Designing a minibinder against a phage metallopeptidase domain

How can a small protein hold a site where an exposed strand runs among charged side chains, histidines and nonpolar patches? Each polar group it buries needs a partner to replace the water it loses. Our target is a phage metallopeptidase domain-containing protein from a Saprospiraceae bacterium. Every complex here is a computed structure, and every effect on binding is inferred from it, not measured.

Target sequence: MVKYFLGLQLVLTLSGCIFTESDPIDELSSQKYPGVDSSLYAAFSMFEYEGNLRGFSIDLSNSGITASFTDIPEIHVAGQCRYDYLNRKSILIDSIYWHIASGLNRELIVFHELGHCYLDRDHLDTAFSNGICRSIMRSGTCCCQDAYNERNRKYYLDELFGINVKN

Starting binder, 82 residues: MSPLEKFVEAVNSGEPKIAKFDFDENKLIELQLIKDENGKPISLVIFRNFSKKEIEELKEEIPERLPEKIKEEARFTTEYSI

Predicted structure:
Amino acid sequence: MVKYFLGLQLVLTLSGCIFTESDPIDELSSQKYPGVDSSLYAAFSMFEYEGNLRGFSIDLSNSGITASFTDIPEIHVAGQCRYDYLNRKSILIDSIYWHIASGLNRELIVFHELGHCYLDRDHLDTAFSNGICRSIMRSGTCCCQDAYNERNRKYYLDELFGINVKN
Amino acid sequence: MSPLEKFVEAVNSGEPKIAKFDFDENKLIELQLIKDENGKPISLVIFRNFSKKEIEELKEEIPERLPEKIKEEARFTTEYSI
């Protein structure tokens, strides 16, 4: 019951008026990334920015990549990139992980999946001698979460976008 | 028996809509009998967490080892999880 009233607050009125499907909100909605949940726009935009700083020309709005939230049944899976049989690329983000994750860990998951879906990268499970991941393309979330921090972020993004490999 | 031979054996001996075979901790081949967007039946083969090179090798072998009906309807999907 309360959820329905909260869902209707998008129009800023609670006086019990019925909101129709022709709500003007549809005319104001952003379509910057077609098929992408708007909660993921900041991470998609950041991926374009960081890649373009590194010599790419990334335009995710024309990539055909979609992205949405779901409950991923595997307990240790925070995100997934799928190349389907029609060559469509989709990203799924686990809703629970997203809710509890820090801003940088949210970015880590989205960038990892875009590393698969956009950059066409495989997993890369190499580590430094102290066991810290060398790449955010490492499989599993538990091994990179603390390493992907403000101090190390540039290092990992240089690796993600192949700055060292280009040489 | 190789992981591919185990997968083929499961498909050929089984019956049902889904056959799954775990190769390693996070690598999986799954067969799903589904319908496409037009309602036509297809056999969806899902590769989870294999490298592109591994998938190329598996795609060359799997169609030759499946029942003819499944081979003609086979479609391939790749998934990567974190």

The binder's last strand pairs with the target strand running from Ala78 to Asp84. Each trial makes one or more swaps in the template, the best binder so far.

1. Is the interaction with the target likely to be reinforced by K52A and I82R? Prediction: No, it is likely undermined badly, and the template stays. Binder Lys52, in the second helix, forms a salt bridge with target Asp122 and a hydrogen bond to the Asp120 backbone. The binder's terminal Ile82 nestles against target residues including Ile109 and His112. Removing one charge and pushing another into a partly nonpolar recess could each hurt, but no reliable complex emerges to tell us which.

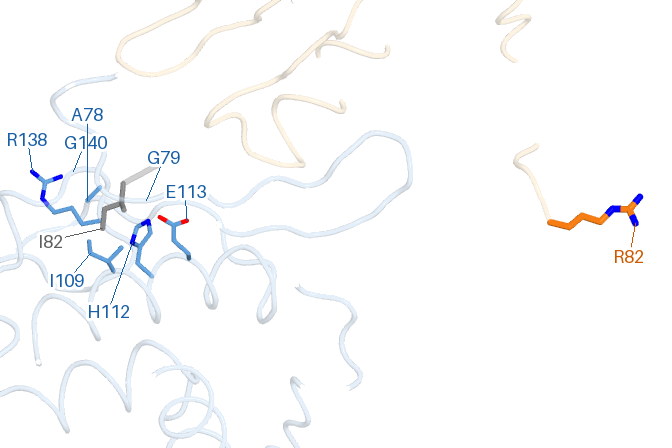
I82R overlaid on the template's pose near target Ile109, His112 and Glu113, with the old side chain gray, the new one orange and target residues blue. In every panel, a dashed line is a polar contact in that particular model; the text goes by what most predictions agree on, which may be fewer bonds.

2. Do I42F, E79K and Y80Q compromise recognition of the target? Prediction: Yes, recognition is compromised, so the template stands. Binder Ile42, on the third strand, touches target Tyr85. On the last strand, Glu79 pairs with target Arg82, while Tyr80 lies against target Tyr83 and His116. The variant has no dependable placement. Charge repulsion and the loss of an aromatic ring are plausible causes, though neither is isolated.

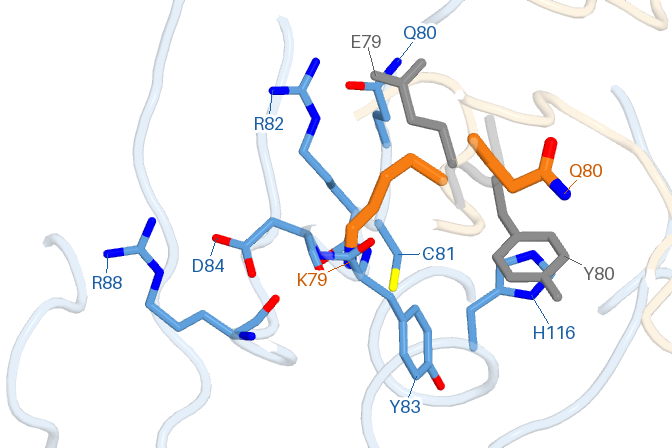
Y80Q and E79K overlaid on the template's pose, near target Arg82, Tyr83 and His116.

3. Could S81T cost the binder some of its grip on the target? Prediction: No, the grip tightens greatly, and this becomes the template. Binder Ser81 hydrogen-bonds to target Gln80. Threonine trades that bond for packing against target Val77 and Gln80, keeping the backbone bond to His123. Binder Glu37 also gains a hydrogen bond to target Tyr85. The added methyl group probably improves the fit, and threonine's branched shape suits a strand.

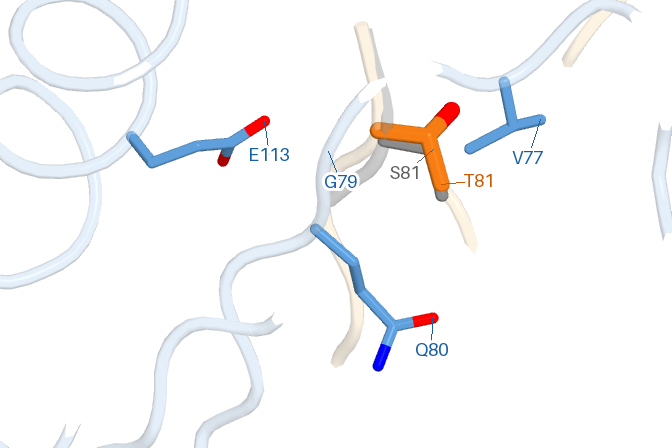
S81T beside target Val77 and Gln80.

4. Are T81P and I82L likely to reinforce the interaction? Prediction: No, they likely undermine it severely, and both are dropped. At the binder's tip, Pro81 still touches target Val77 but loses Gln80 and the backbone bond to His123. Leu82 keeps its backbone bonds and reaches target Ile109 and His112, but no longer packs against Ala78 and Gly79. Binder Lys52 also loses its salt bridge and its bond to target Asp120. Proline's rigid ring may distort the strand, though leucine could share the blame.

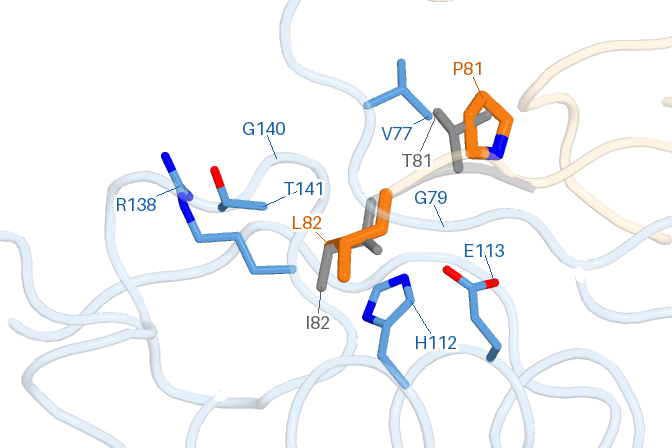
I82L and T81P near target Val77, Gly79 and His112.

5. Do I42W, K52H and Y80S compromise recognition? Prediction: Yes, recognition is heavily compromised, and the template is kept. The binder puts a bulky ring where Ile42 meets target Tyr85, a shorter and mostly neutral side chain opposite Asp122, and a small one where Tyr80 covers target Tyr83 and His116. Any of these could weaken the fit, and without a credible bound structure we cannot separate them.

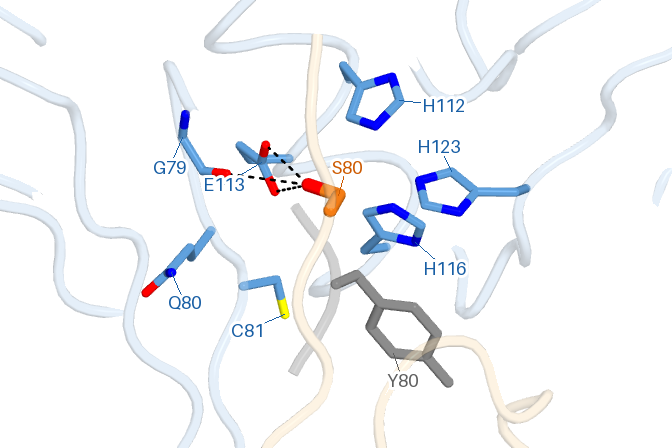
Y80S near target Cys81, His112 and His116.

6. Could P63L and T78I cost the binder some grip? Prediction: No, the grip tightens, and both swaps enter the template. Binder position 63, in the second helix, makes no lasting target contact either way. Ile78 keeps threonine's backbone pairing with target Tyr83, while binder Glu37 loses its bond to Tyr85. These contacts do not explain the gain. A steadier fold might, since leucine suits helices and isoleucine suits strands.

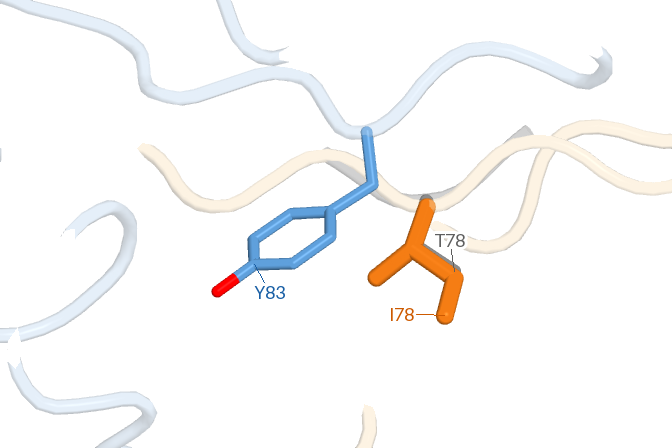
T78I beside target Tyr83.

7. Is the interaction likely to be reinforced by F7L, L28S and S43A? Prediction: No, it is likely left about as is, and the swaps are not kept. They lie in the binder's first helix, second strand and third strand, and none engages the target steadily before or after.

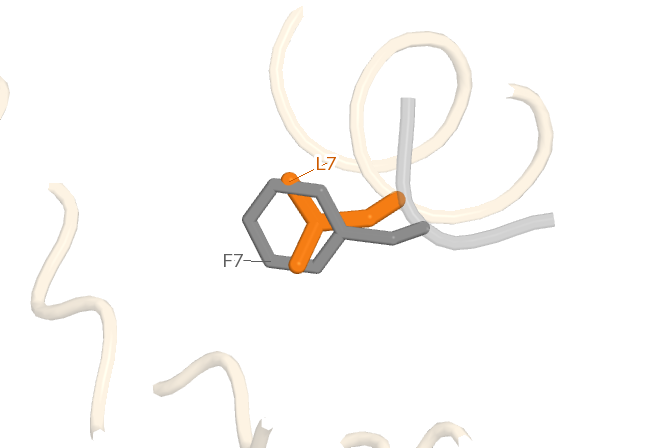
F7L, with no target residue close enough to draw.

8. Do F7L and P67G compromise recognition? Prediction: No, recognition is essentially unaffected, and the template stays. Binder Pro67 sits in a loop and, like Phe7, has no stable contact with the target. The same holds for their replacements, so any added flexibility seems to matter little to the interface.

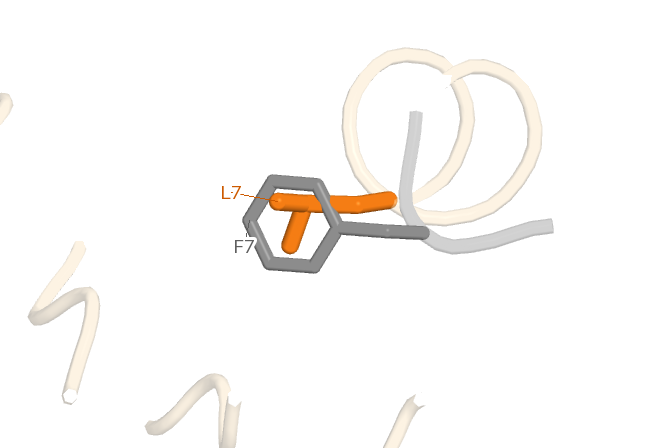
F7L, shown without any nearby target residue.

9. Could V11A cost the binder some grip? Prediction: No, the grip stays much as before, and the swap is set aside. It trims a side chain in the binder's first helix, where neither valine nor alanine has a regular target partner.

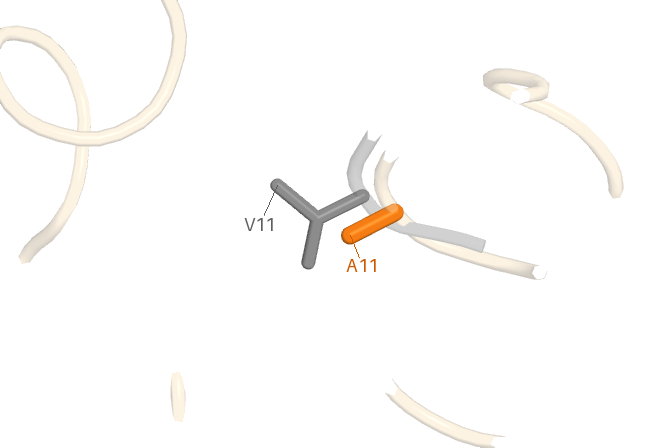
V11A, with no target residue within drawing range.

10. Are L28S, I29L and T77V likely to reinforce the interaction? Prediction: Yes, it is likely reinforced, and all three join the template. The first two, on the binder's second strand, make no sustained target contact. Binder Thr77 rests against target Arg82 and Asp84 and hydrogen-bonds to the Tyr85 backbone. Valine, similar in shape but nonpolar, gives up that bond and packs against all three. This is a plausible source of the gain, although T77V is never tried alone.

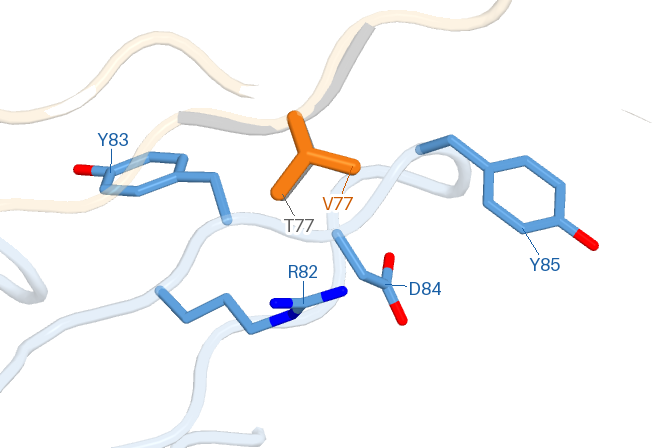
T77V near target Arg82, Asp84 and Tyr85.

11. Do R48P and R75Q compromise recognition? Prediction: Yes, recognition suffers greatly, and the template holds. Binder Arg48, on the third strand, forms a salt bridge with target Glu74, which proline loses. Binder Arg75, on the last strand, leans on target Tyr85, whereas glutamine only grazes Arg82, Tyr83, Asp84 and Ser90. The whole binder docks differently, perhaps because two anchors go at once or because proline disrupts its sheet.

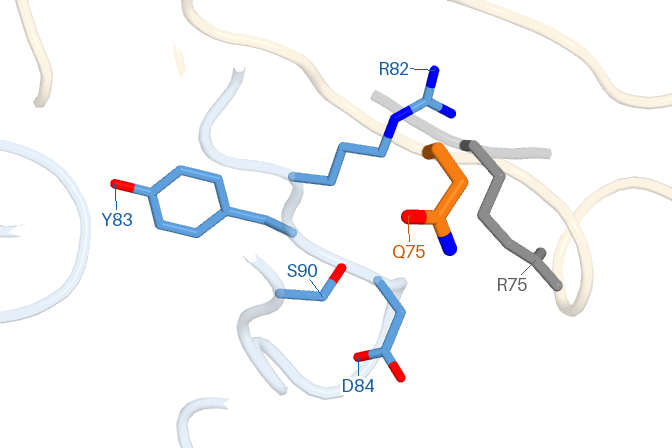
R75Q near target Arg82, Tyr83, Asp84 and Ser90, with the old binder overlaid on the new pose.

12. Could E79K alone cost the binder some grip? Prediction: Yes, the grip loosens sharply, and the swap is discarded. Binder Glu79 lies against target Gln80 and Arg82, forming a salt bridge with the arginine. With lysine, no convincing complex is found. The likely reason is that attraction becomes repulsion in the middle of the paired strands.

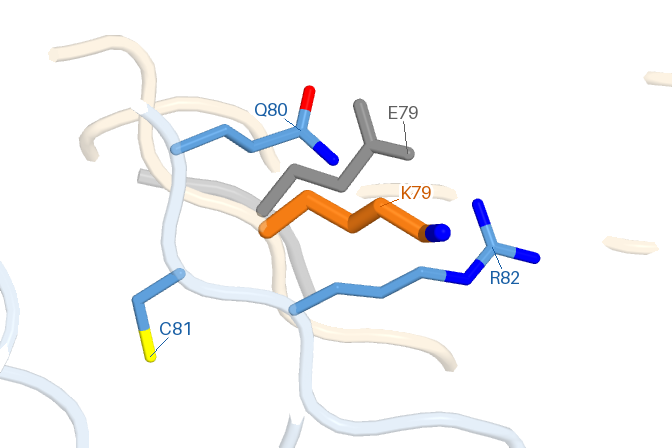
E79K overlaid on the template's pose, near target Gln80 and Arg82.

13. Is the interaction likely to be reinforced by L44A, N49D and K52E? Prediction: No, it is likely undermined, and the template remains. Shortening Leu44 on the binder's third strand removes its contact with target Tyr85. Binder Val77 loses that tyrosine too, though Ile34 and Glu37 now reach it. In a binder loop, Asp49 touches target His123 as asparagine did. Glu52 retains only a backbone bond to target Asp122. Lost packing and extra negative charge near the target's aspartates may both contribute.

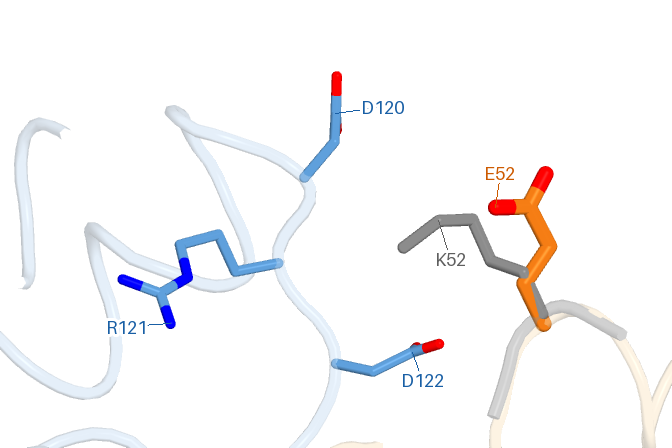
K52E near target Asp120, Arg121 and Asp122.

14. Does E79D compromise recognition? Prediction: No, recognition is about the same, and the template keeps glutamate. The shorter aspartate still touches target Gln80 and forms the salt bridge with Arg82, while binder Tyr80 adds packing against target Cys81. Compared with E79K, this suggests that charge matters more here than length.

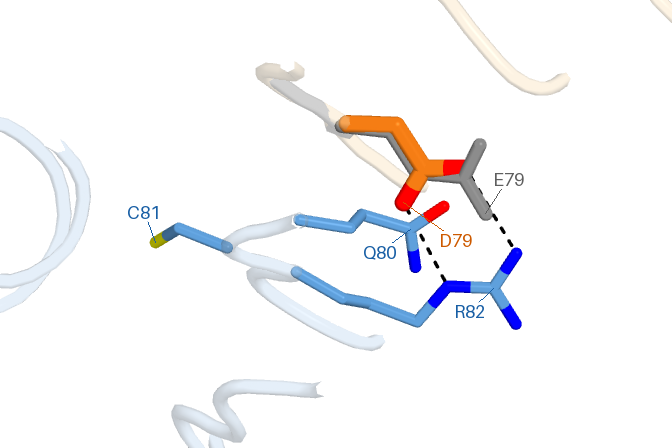
E79D beside target Gln80 and Arg82.

15. Could R48A and E79K cost the binder some grip? Prediction: Yes, the grip loosens drastically, and neither is kept. The swaps remove the binder's salt-bridge partners for target Glu74 and Arg82, and no trustworthy pose results. Because E79K is so damaging alone, we learn little about Arg48.

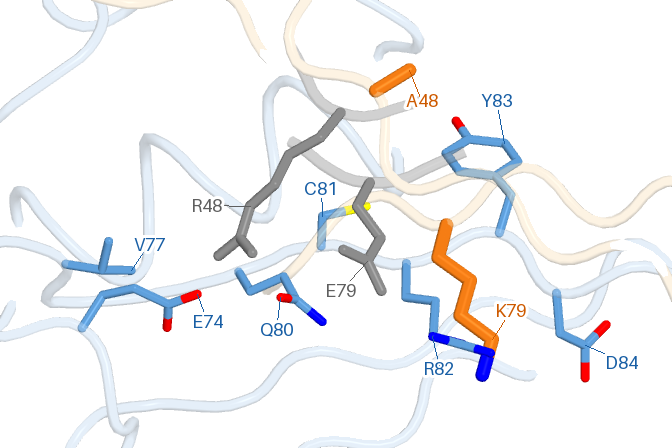
E79K and R48A overlaid on the template's pose, near target Glu74 and Arg82.

The best design is the template from trial 10, carrying L28S, I29L, P63L, T77V, T78I and S81T. Its interface is modelled with confidence, and it is predicted to bind far better than the starting binder.

Final binder: MSPLEKFVEAVNSGEPKIAKFDFDENKSLELQLIKDENGKPISLVIFRNFSKKEIEELKEEILERLPEKIKEEARFVIEYTI

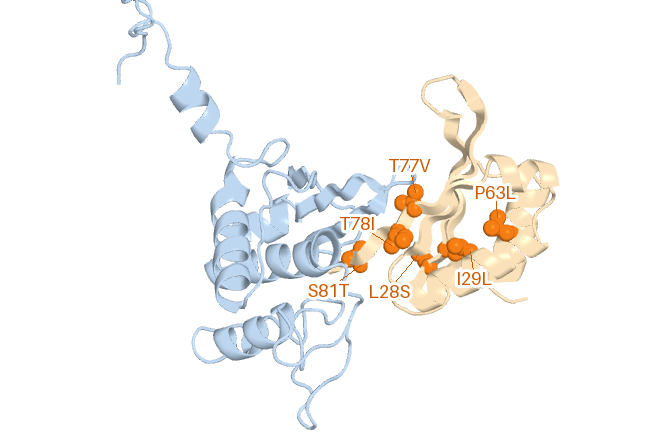
The final complex, with the target pale blue, the binder pale orange and side chains that differ from the start as orange spheres.

What does this target want? The predictions favor a binder strand whose backbone, at positions 78, 80 and 82, pairs with the target's strand. The clearest side-chain preferences are threonine at binder position 81, against target Val77 and Gln80, and an acid at 79, facing Arg82.

The remaining evidence comes from combined swaps and is less certain. Along the binder strand, it favors valine at 77, isoleucine at 78 and 82, and tyrosine at 80. Binder Ile42, Leu44 and Arg75 supply packing around target Tyr85, while Lys52 and Arg48 offer positive charges to target Asp122 and Glu74. The predictions argue against lysine at 79 and, more tentatively, against proline in the contacting strands, a charged side chain at 82, or giving up the positive charge at 52.